The target is a GAD-like domain-containing protein from Gammaproteobacteria: MNDEYLEFFLSKFGAPTDVVAATSEQVESYRGILPDRLLEYWQQLGFSGFQNGLFWITNPTDFEGVLESFLEETEFADYDHYHVIARSAYGELYLWGEKTGYSLSIIPHLNWIKTNKGSESDIAKGNQDVA

The starting binder is an 85-residue minibinder: GYYNFSKEEWKKILENPEERKKFIEELSKMSPEERAKVYENMVKNLSPEEFVKFFKSSDDKLGQRFALEVMLMYLIDPEKFFKNQ

The site is rich in aromatic side chains. The target's helices supply Tyr5, Phe8, Phe9, Phe13 and Tyr41, along with the charged Lys12 and Arg37, while its strands and loops add Leu54, Phe55, Tyr90, Tyr94 and Tyr102. The binder meets them mainly with its fifth helix. Nothing here has been assayed: all structures and effects on binding are a model's predictions.

Each mutant carries one or two swaps in the working design, the best binder so far.

Problem. Binder Lys83, in helix 6, only grazes target Tyr5. If I introduce K83E, does predicted binding go down?

Solution. No, it holds steady. Glu83 makes no lasting contact, so the charge probably matters little here. We keep the starting design.

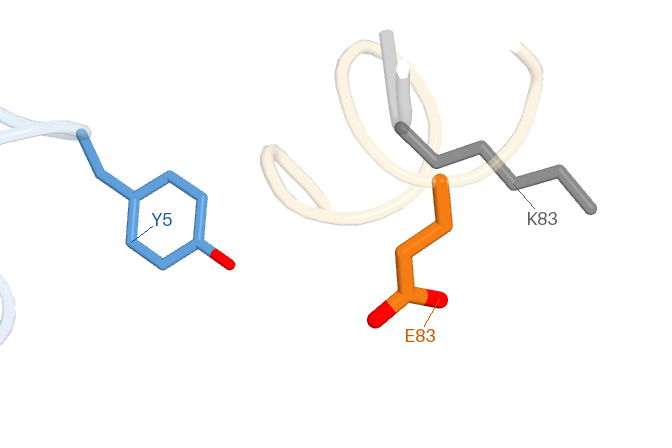
K83E beside target Tyr5, with the old side chain gray, the new one orange and target residues blue. The close-ups each come from a single predicted structure, whose polar contacts are dashed; the discussion ignores those that don't recur across predictions.

Problem. Binder Arg35, in helix 3, has no steady target contact, while Phe51, in helix 4, rests against target Phe13. What does R35L+F51A do to predicted affinity?

Solution. It lowers it, and the binder can no longer be placed reliably. Losing an aromatic pairing is a plausible cause, but we cannot separate the two swaps. Neither is kept.

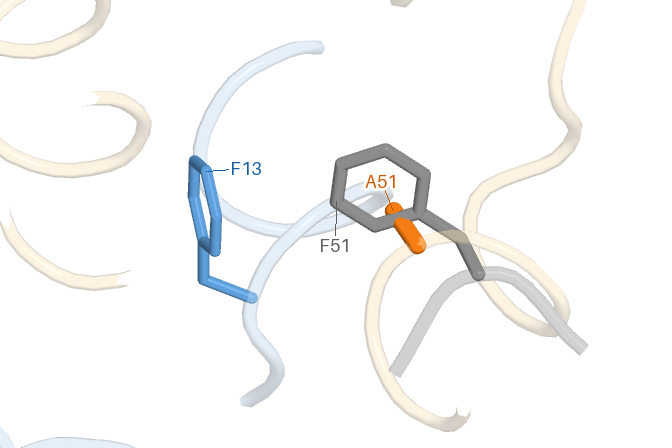
F51A with target Phe13.

Problem. Take binder Phe51 alone, again facing target Phe13. Is F51M predicted to be favourable or unfavourable for binding?

Solution. Unfavourable, again with no trustworthy pose. Methionine is hydrophobic but flexible, which suggests that the rigid ring matters, either against the target or within the binder's own fold. Phe51 stays.

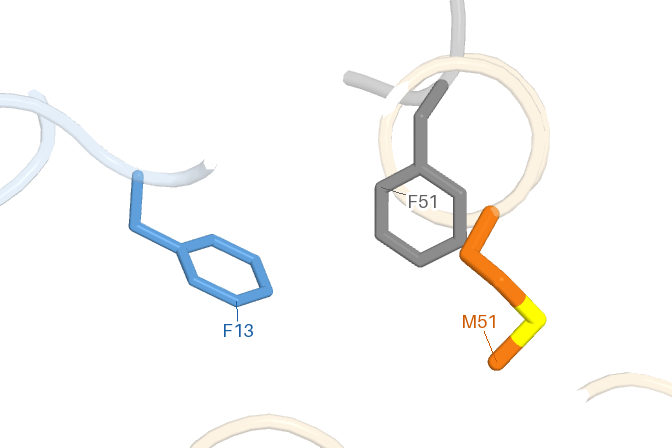
F51M with target Phe13.

Problem. Binder Glu79, in helix 6, touches target Tyr5 and forms a salt bridge with target Arg37. Give a verdict on E79D: is computed binding tighter, looser or the same?

Solution. The same. Asp79 retains both contacts and adds a hydrogen bond to that tyrosine. Either acid apparently reaches the arginine, and we keep Glu79.

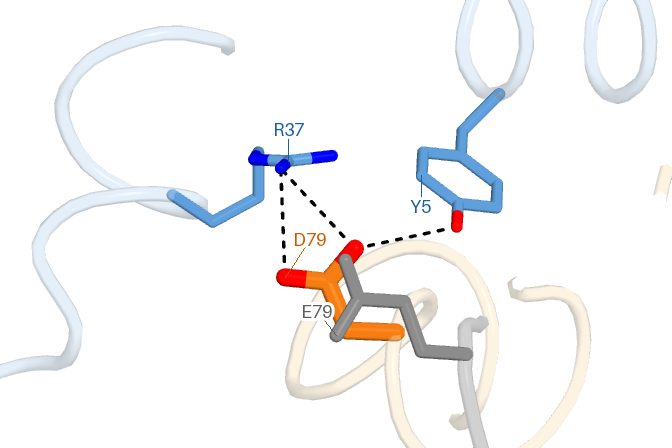
E79D with target Tyr5 and Arg37.

Problem. Binder Leu68, in helix 5, lies against target Leu54, Phe55, Ser88 and Tyr90. If I introduce L68A, does modelled binding go down?

Solution. No, it goes up. Ala68 touches target Phe55, Ser88 and Tyr94. Nearby, binder Arg65 now meets target Glu92 and makes a backbone hydrogen bond with target Tyr94, and binder Glu69 reaches target Tyr102. The smaller side chain probably lets the helix settle closer. This mutant becomes the working design.

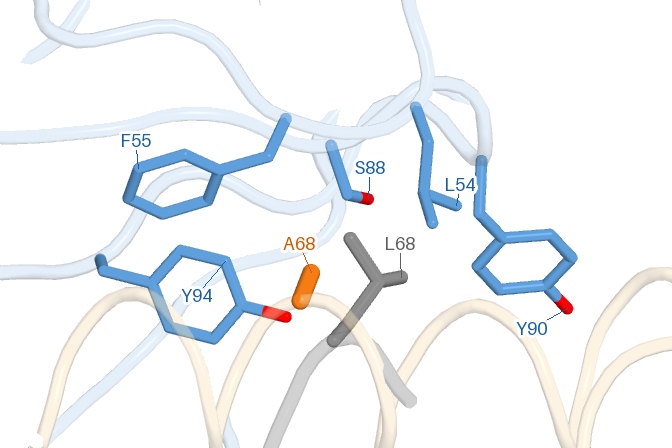
L68A among target Leu54, Phe55, Ser88, Tyr90 and Tyr94.

Problem. Binder Leu14, in helix 1, has no regular partner on the target. What does L14A do to predicted affinity?

Solution. Nothing meaningful. Ala14 also stays clear of the target, and some helix 5 contacts lapse without evident cost. The swap is set aside.

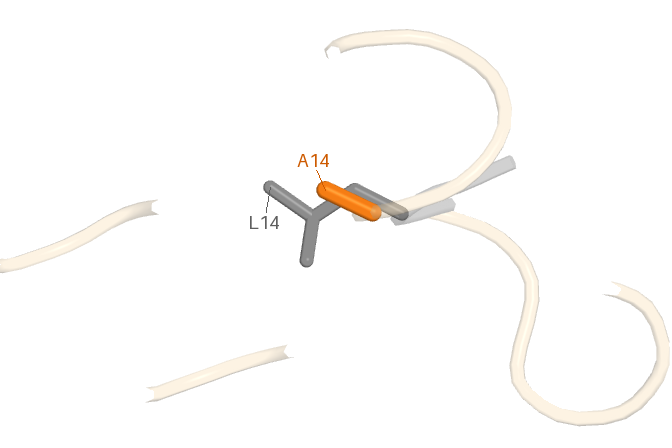
L14A, with the old binder laid onto the new pose and no target residue close enough to draw.

Problem. Binder Ser28, in helix 2, shares a backbone-to-backbone hydrogen bond with target Ser119. State whether S28E should be favourable or unfavourable for binding.

Solution. Neither; the prediction is neutral. Glu28 holds no steady contact, so that outlying bond seems dispensable. The working design is unchanged.

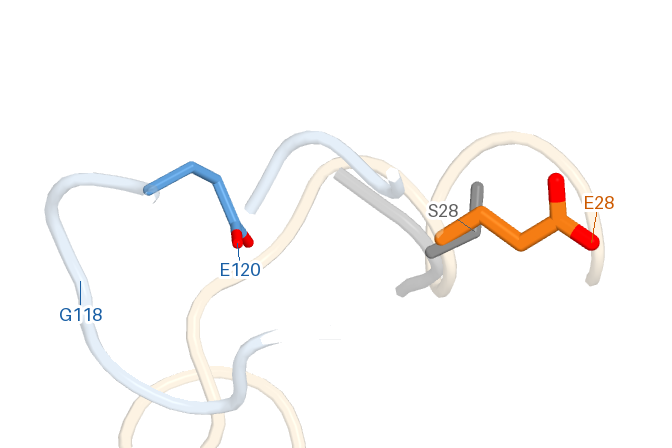
S28E near target Gly118 and Glu120.

Problem. Binder Lys83 now has no consistent target contact. With K83M, is predicted binding tighter, looser or the same?

Solution. The same. Met83 finds no partner either, and a hydrophobic side chain presumably offers little without a surface to cover. Lys83 remains.

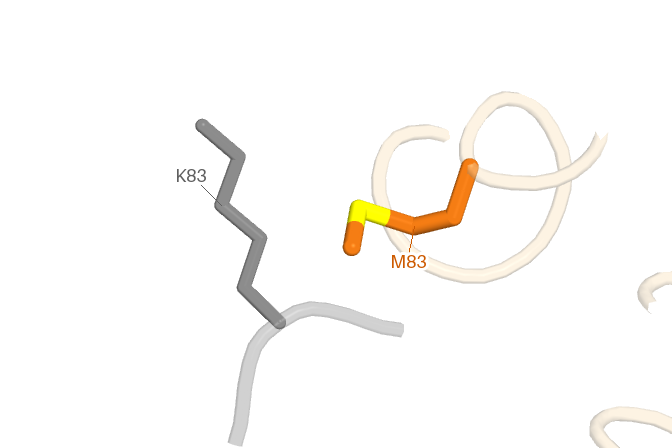
K83M, with the old binder laid onto the new pose and no target residue near enough to show.

Problem. Binder Ala67, in helix 5, just brushes target Leu54. If I introduce A67S, does computed binding drop?

Solution. No, it holds steady. Ser67 brushes the same leucine, and although binder Arg65 loses its contacts with target Glu92 and Tyr94, a small hydroxyl seems tolerable. We keep alanine.

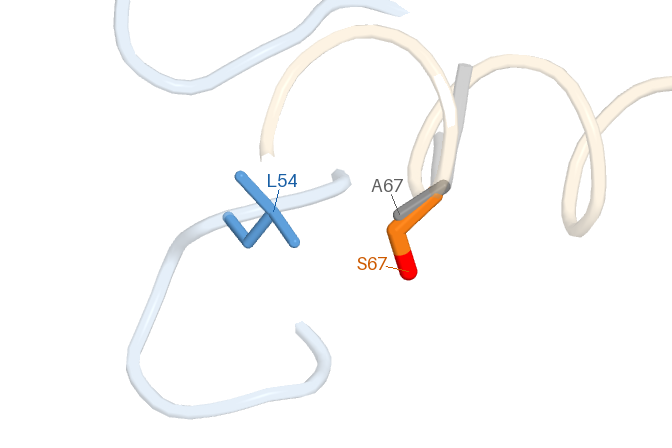
A67S beside target Leu54.

Problem. Binder Pro32, in helix 3, touches target Asn116, and Gln64, in helix 5, touches target Leu54. What does P32R+Q64E do to modelled affinity?

Solution. Nothing meaningful. Arg32 hydrogen-bonds to target Asn116 and reaches target Tyr102, while Glu64 stays against the leucine. Exposed hydrogen bonds compete with water, which may be why the additions buy nothing overall. Neither swap is adopted.

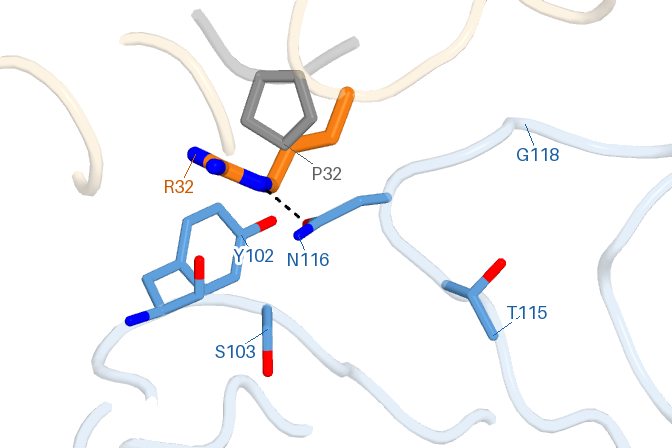
P32R with target Tyr102, Ser103, Thr115, Asn116 and Gly118.

Problem. Binder Tyr74, in helix 5, leans on target Phe8 and Phe9. Is Y74L predicted to be favourable or unfavourable for binding?

Solution. Favourable. Leu74 touches target Phe8 and Phe13, and the binder shifts. Its Pro48 and Val52 move onto target Phe8, and its Glu49 forms a salt bridge with target Lys12. A smaller, wholly nonpolar side chain probably fits better among these rings, making way for helix 4. This is our new working design.

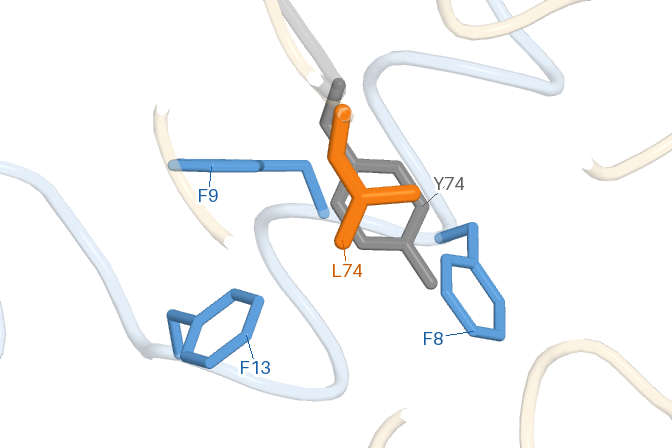
Y74L among target Phe8, Phe9 and Phe13.

Problem. Binder Pro48, in helix 4, now sits against target Phe8. Give a verdict on P48G: tighter, looser or the same predicted binding?

Solution. The same. Gly48 merely skims target Lys12, and the bridge from binder Glu49 disappears. Binder Val43, however, regains target Phe8, and it and binder Leu46 make backbone hydrogen bonds to the lysine, perhaps compensating. Proline stays.

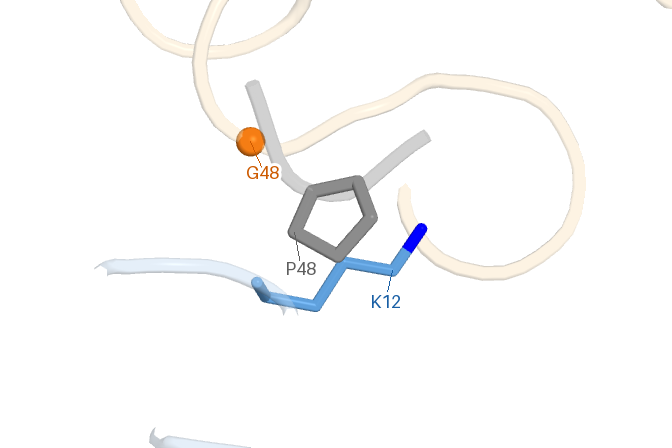
P48G near target Lys12, with the old binder laid onto the new pose.

Problem. Binder Glu33, in helix 3, touches target Gly118. If I introduce E33H, does predicted binding go down?

Solution. No, it holds steady. His33 touches target Asn116 instead, apparently trading one peripheral contact for another. We keep Glu33.

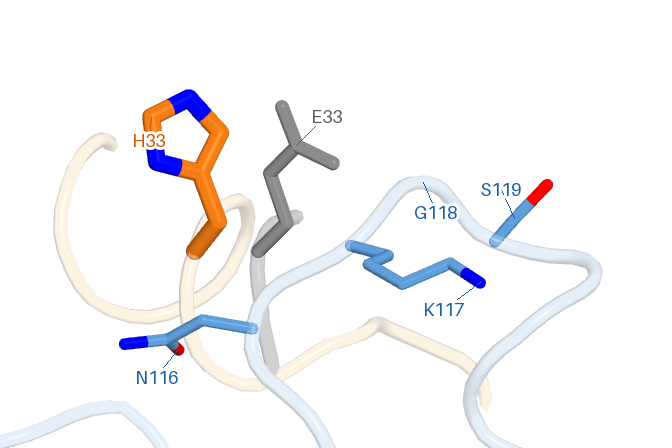
E33H beside target Asn116, Lys117, Gly118 and Ser119.

Problem. Binder Leu75, in helix 5, nestles among target Phe9, Tyr41, Phe55 and Ile57. What does L75F do to computed affinity?

Solution. It lowers it. Phe75 keeps target Tyr41 and Ile57 and gains target Leu38, but loses both phenylalanines. The pocket seems shaped for a branched leucine rather than a broad, flat ring, so Leu75 stays.

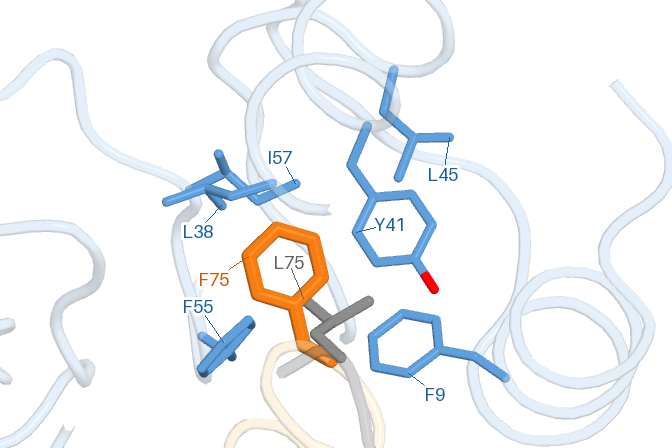
L75F among target Phe9, Leu38, Tyr41, Leu45, Phe55 and Ile57.

Problem. Binder Glu49, in helix 4, lies against target Lys12 and forms a salt bridge with it. State whether E49R should be favourable or unfavourable for binding.

Solution. Unfavourable, in the prediction. Arg49 has no steady target contact. Reversing the charge removes the bridge and probably repels the lysine, so we keep the acid.

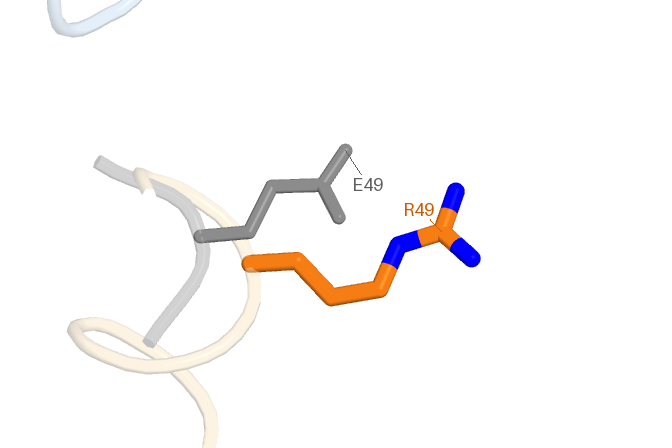
E49R, with the old binder laid onto the new pose and no target residue close enough to draw.

Problem. Binder Pro48 touches target Phe8, while Lys61, in helix 5, touches target Tyr90 and shares a backbone hydrogen bond with it. With P48V+K61E, is modelled binding tighter, looser or the same?

Solution. Much tighter. Val48 and Glu61 keep the same partners, though that hydrogen bond goes. The pose shifts: binder Arg65 forms a salt bridge with target Glu92, and binder Pro32 reaches target Tyr102 and Ser103. Valine may seat helix 4 better, and glutamate may help orient Arg65, but we cannot divide the credit. Both enter the working design.

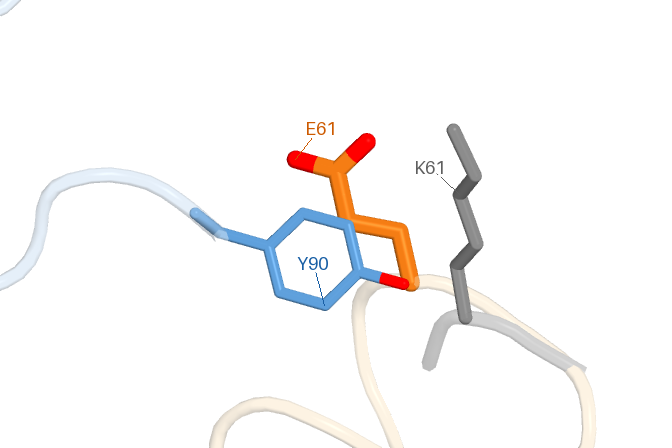
K61E beside target Tyr90.

Problem. Binder Ala67 still only grazes target Leu54. If I introduce A67W, does predicted binding go down?

Solution. Yes, it drops. Trp67 reaches target Phe13, Gln51 and Leu54, but binder Arg65 loses its backbone hydrogen bond with target Tyr94. Serine lost that bond too without penalty, so the likelier trouble is bulk propping the helix away. Alanine stays.

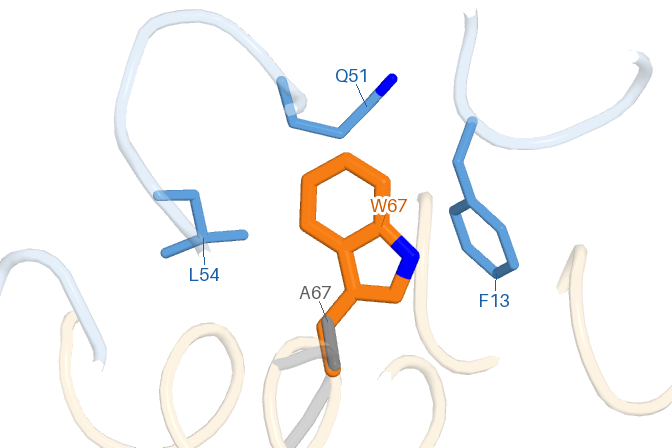
A67W with target Phe13, Gln51 and Leu54.

Problem. In helix 5, binder Ala68 now touches target Leu54, and Glu69 lies against target Tyr102 and hydrogen-bonds to it. What does A68V+E69D do to predicted affinity?

Solution. It lowers it sharply. Val68 adds target Phe55, Ser88 and Tyr94, but Asp69 loses the target, the pose moves, and the bridge from binder Arg65 breaks. Valine may crowd the site, as leucine seemed to, and aspartate may be too short. Either could be responsible, and neither is kept.

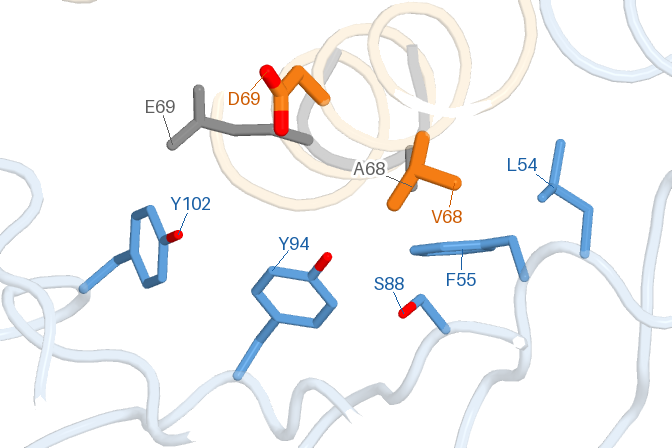
A68V+E69D with target Leu54, Phe55, Ser88, Tyr94 and Tyr102.

Problem. Binder Val48 rests on target Phe8. Is V48A predicted to be favourable or unfavourable for binding?

Solution. Strongly unfavourable. Ala48 still touches that ring, so the contacts alone do not explain the drop. Glycine could replace proline in an earlier design, so any need for valine's bulk may belong to the present pose. We keep Val48.

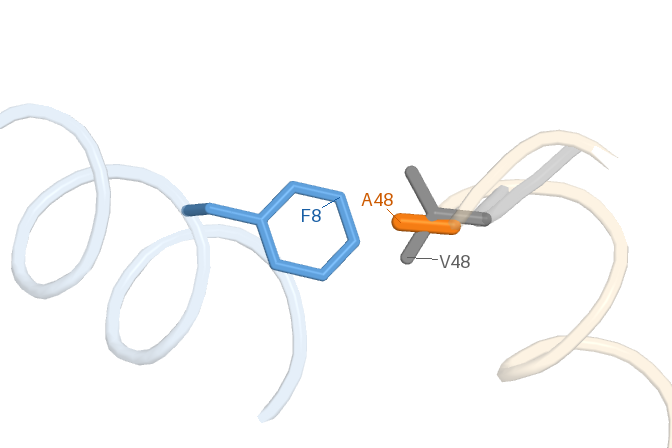
V48A against target Phe8.

The best design overall carries L68A+Y74L+P48V+K61E. It is predicted to bind far better than the start, with a confidently modelled interface.

Its sequence is: GYYNFSKEEWKKILENPEERKKFIEELSKMSPEERAKVYENMVKNLSVEEFVKFFKSSDDELGQRFAAEVMLMLLIDPEKFFKNQ

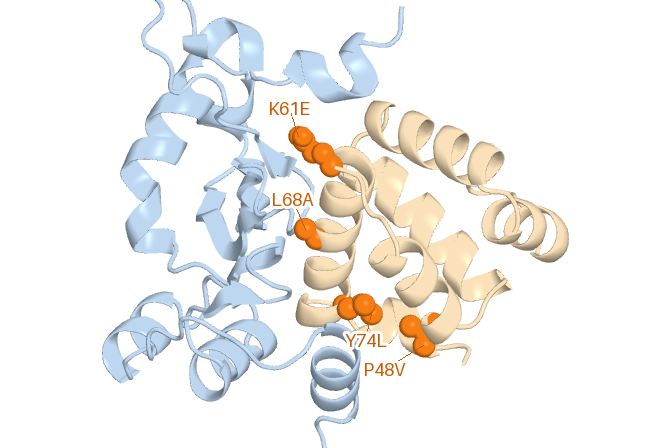
The final complex, with the target pale blue, the binder pale orange and the side chains that differ from the start as orange spheres.

So what does this target want? The predictions favour a closely fitted hydrophobic face on binder helix 5. That means leucine at 75 for the pocket of target Phe9, Tyr41, Phe55 and Ile57, leucine at 74 beside target Phe13, and small residues at 67 and 68 near target Leu54. Binder Met71 and Leu72 are also central, though never varied. In helix 4, the predictions favour valine at 48 against target Phe8, and phenylalanine at 51, although that preference comes from the starting design and the ring makes no steady target contact in the final one.

Around this core, they favour an acid at binder position 49 for target Lys12 and accept either acid at 79 for target Arg37. The best design also pairs binder Arg65 with target Glu92, Glu69 with target Tyr102, and Glu61 with target Tyr90, though none of these was changed alone.

The predictions argue against bulk at binder positions 67 and 68, a ring at 74 or 75, a positive charge at 49, and trimming Val48 to alanine. The swaps tried at 14, 28, 33 and 83 offer nothing. On this surface, a well-fitting side chain is expected to serve better than one that simply touches more.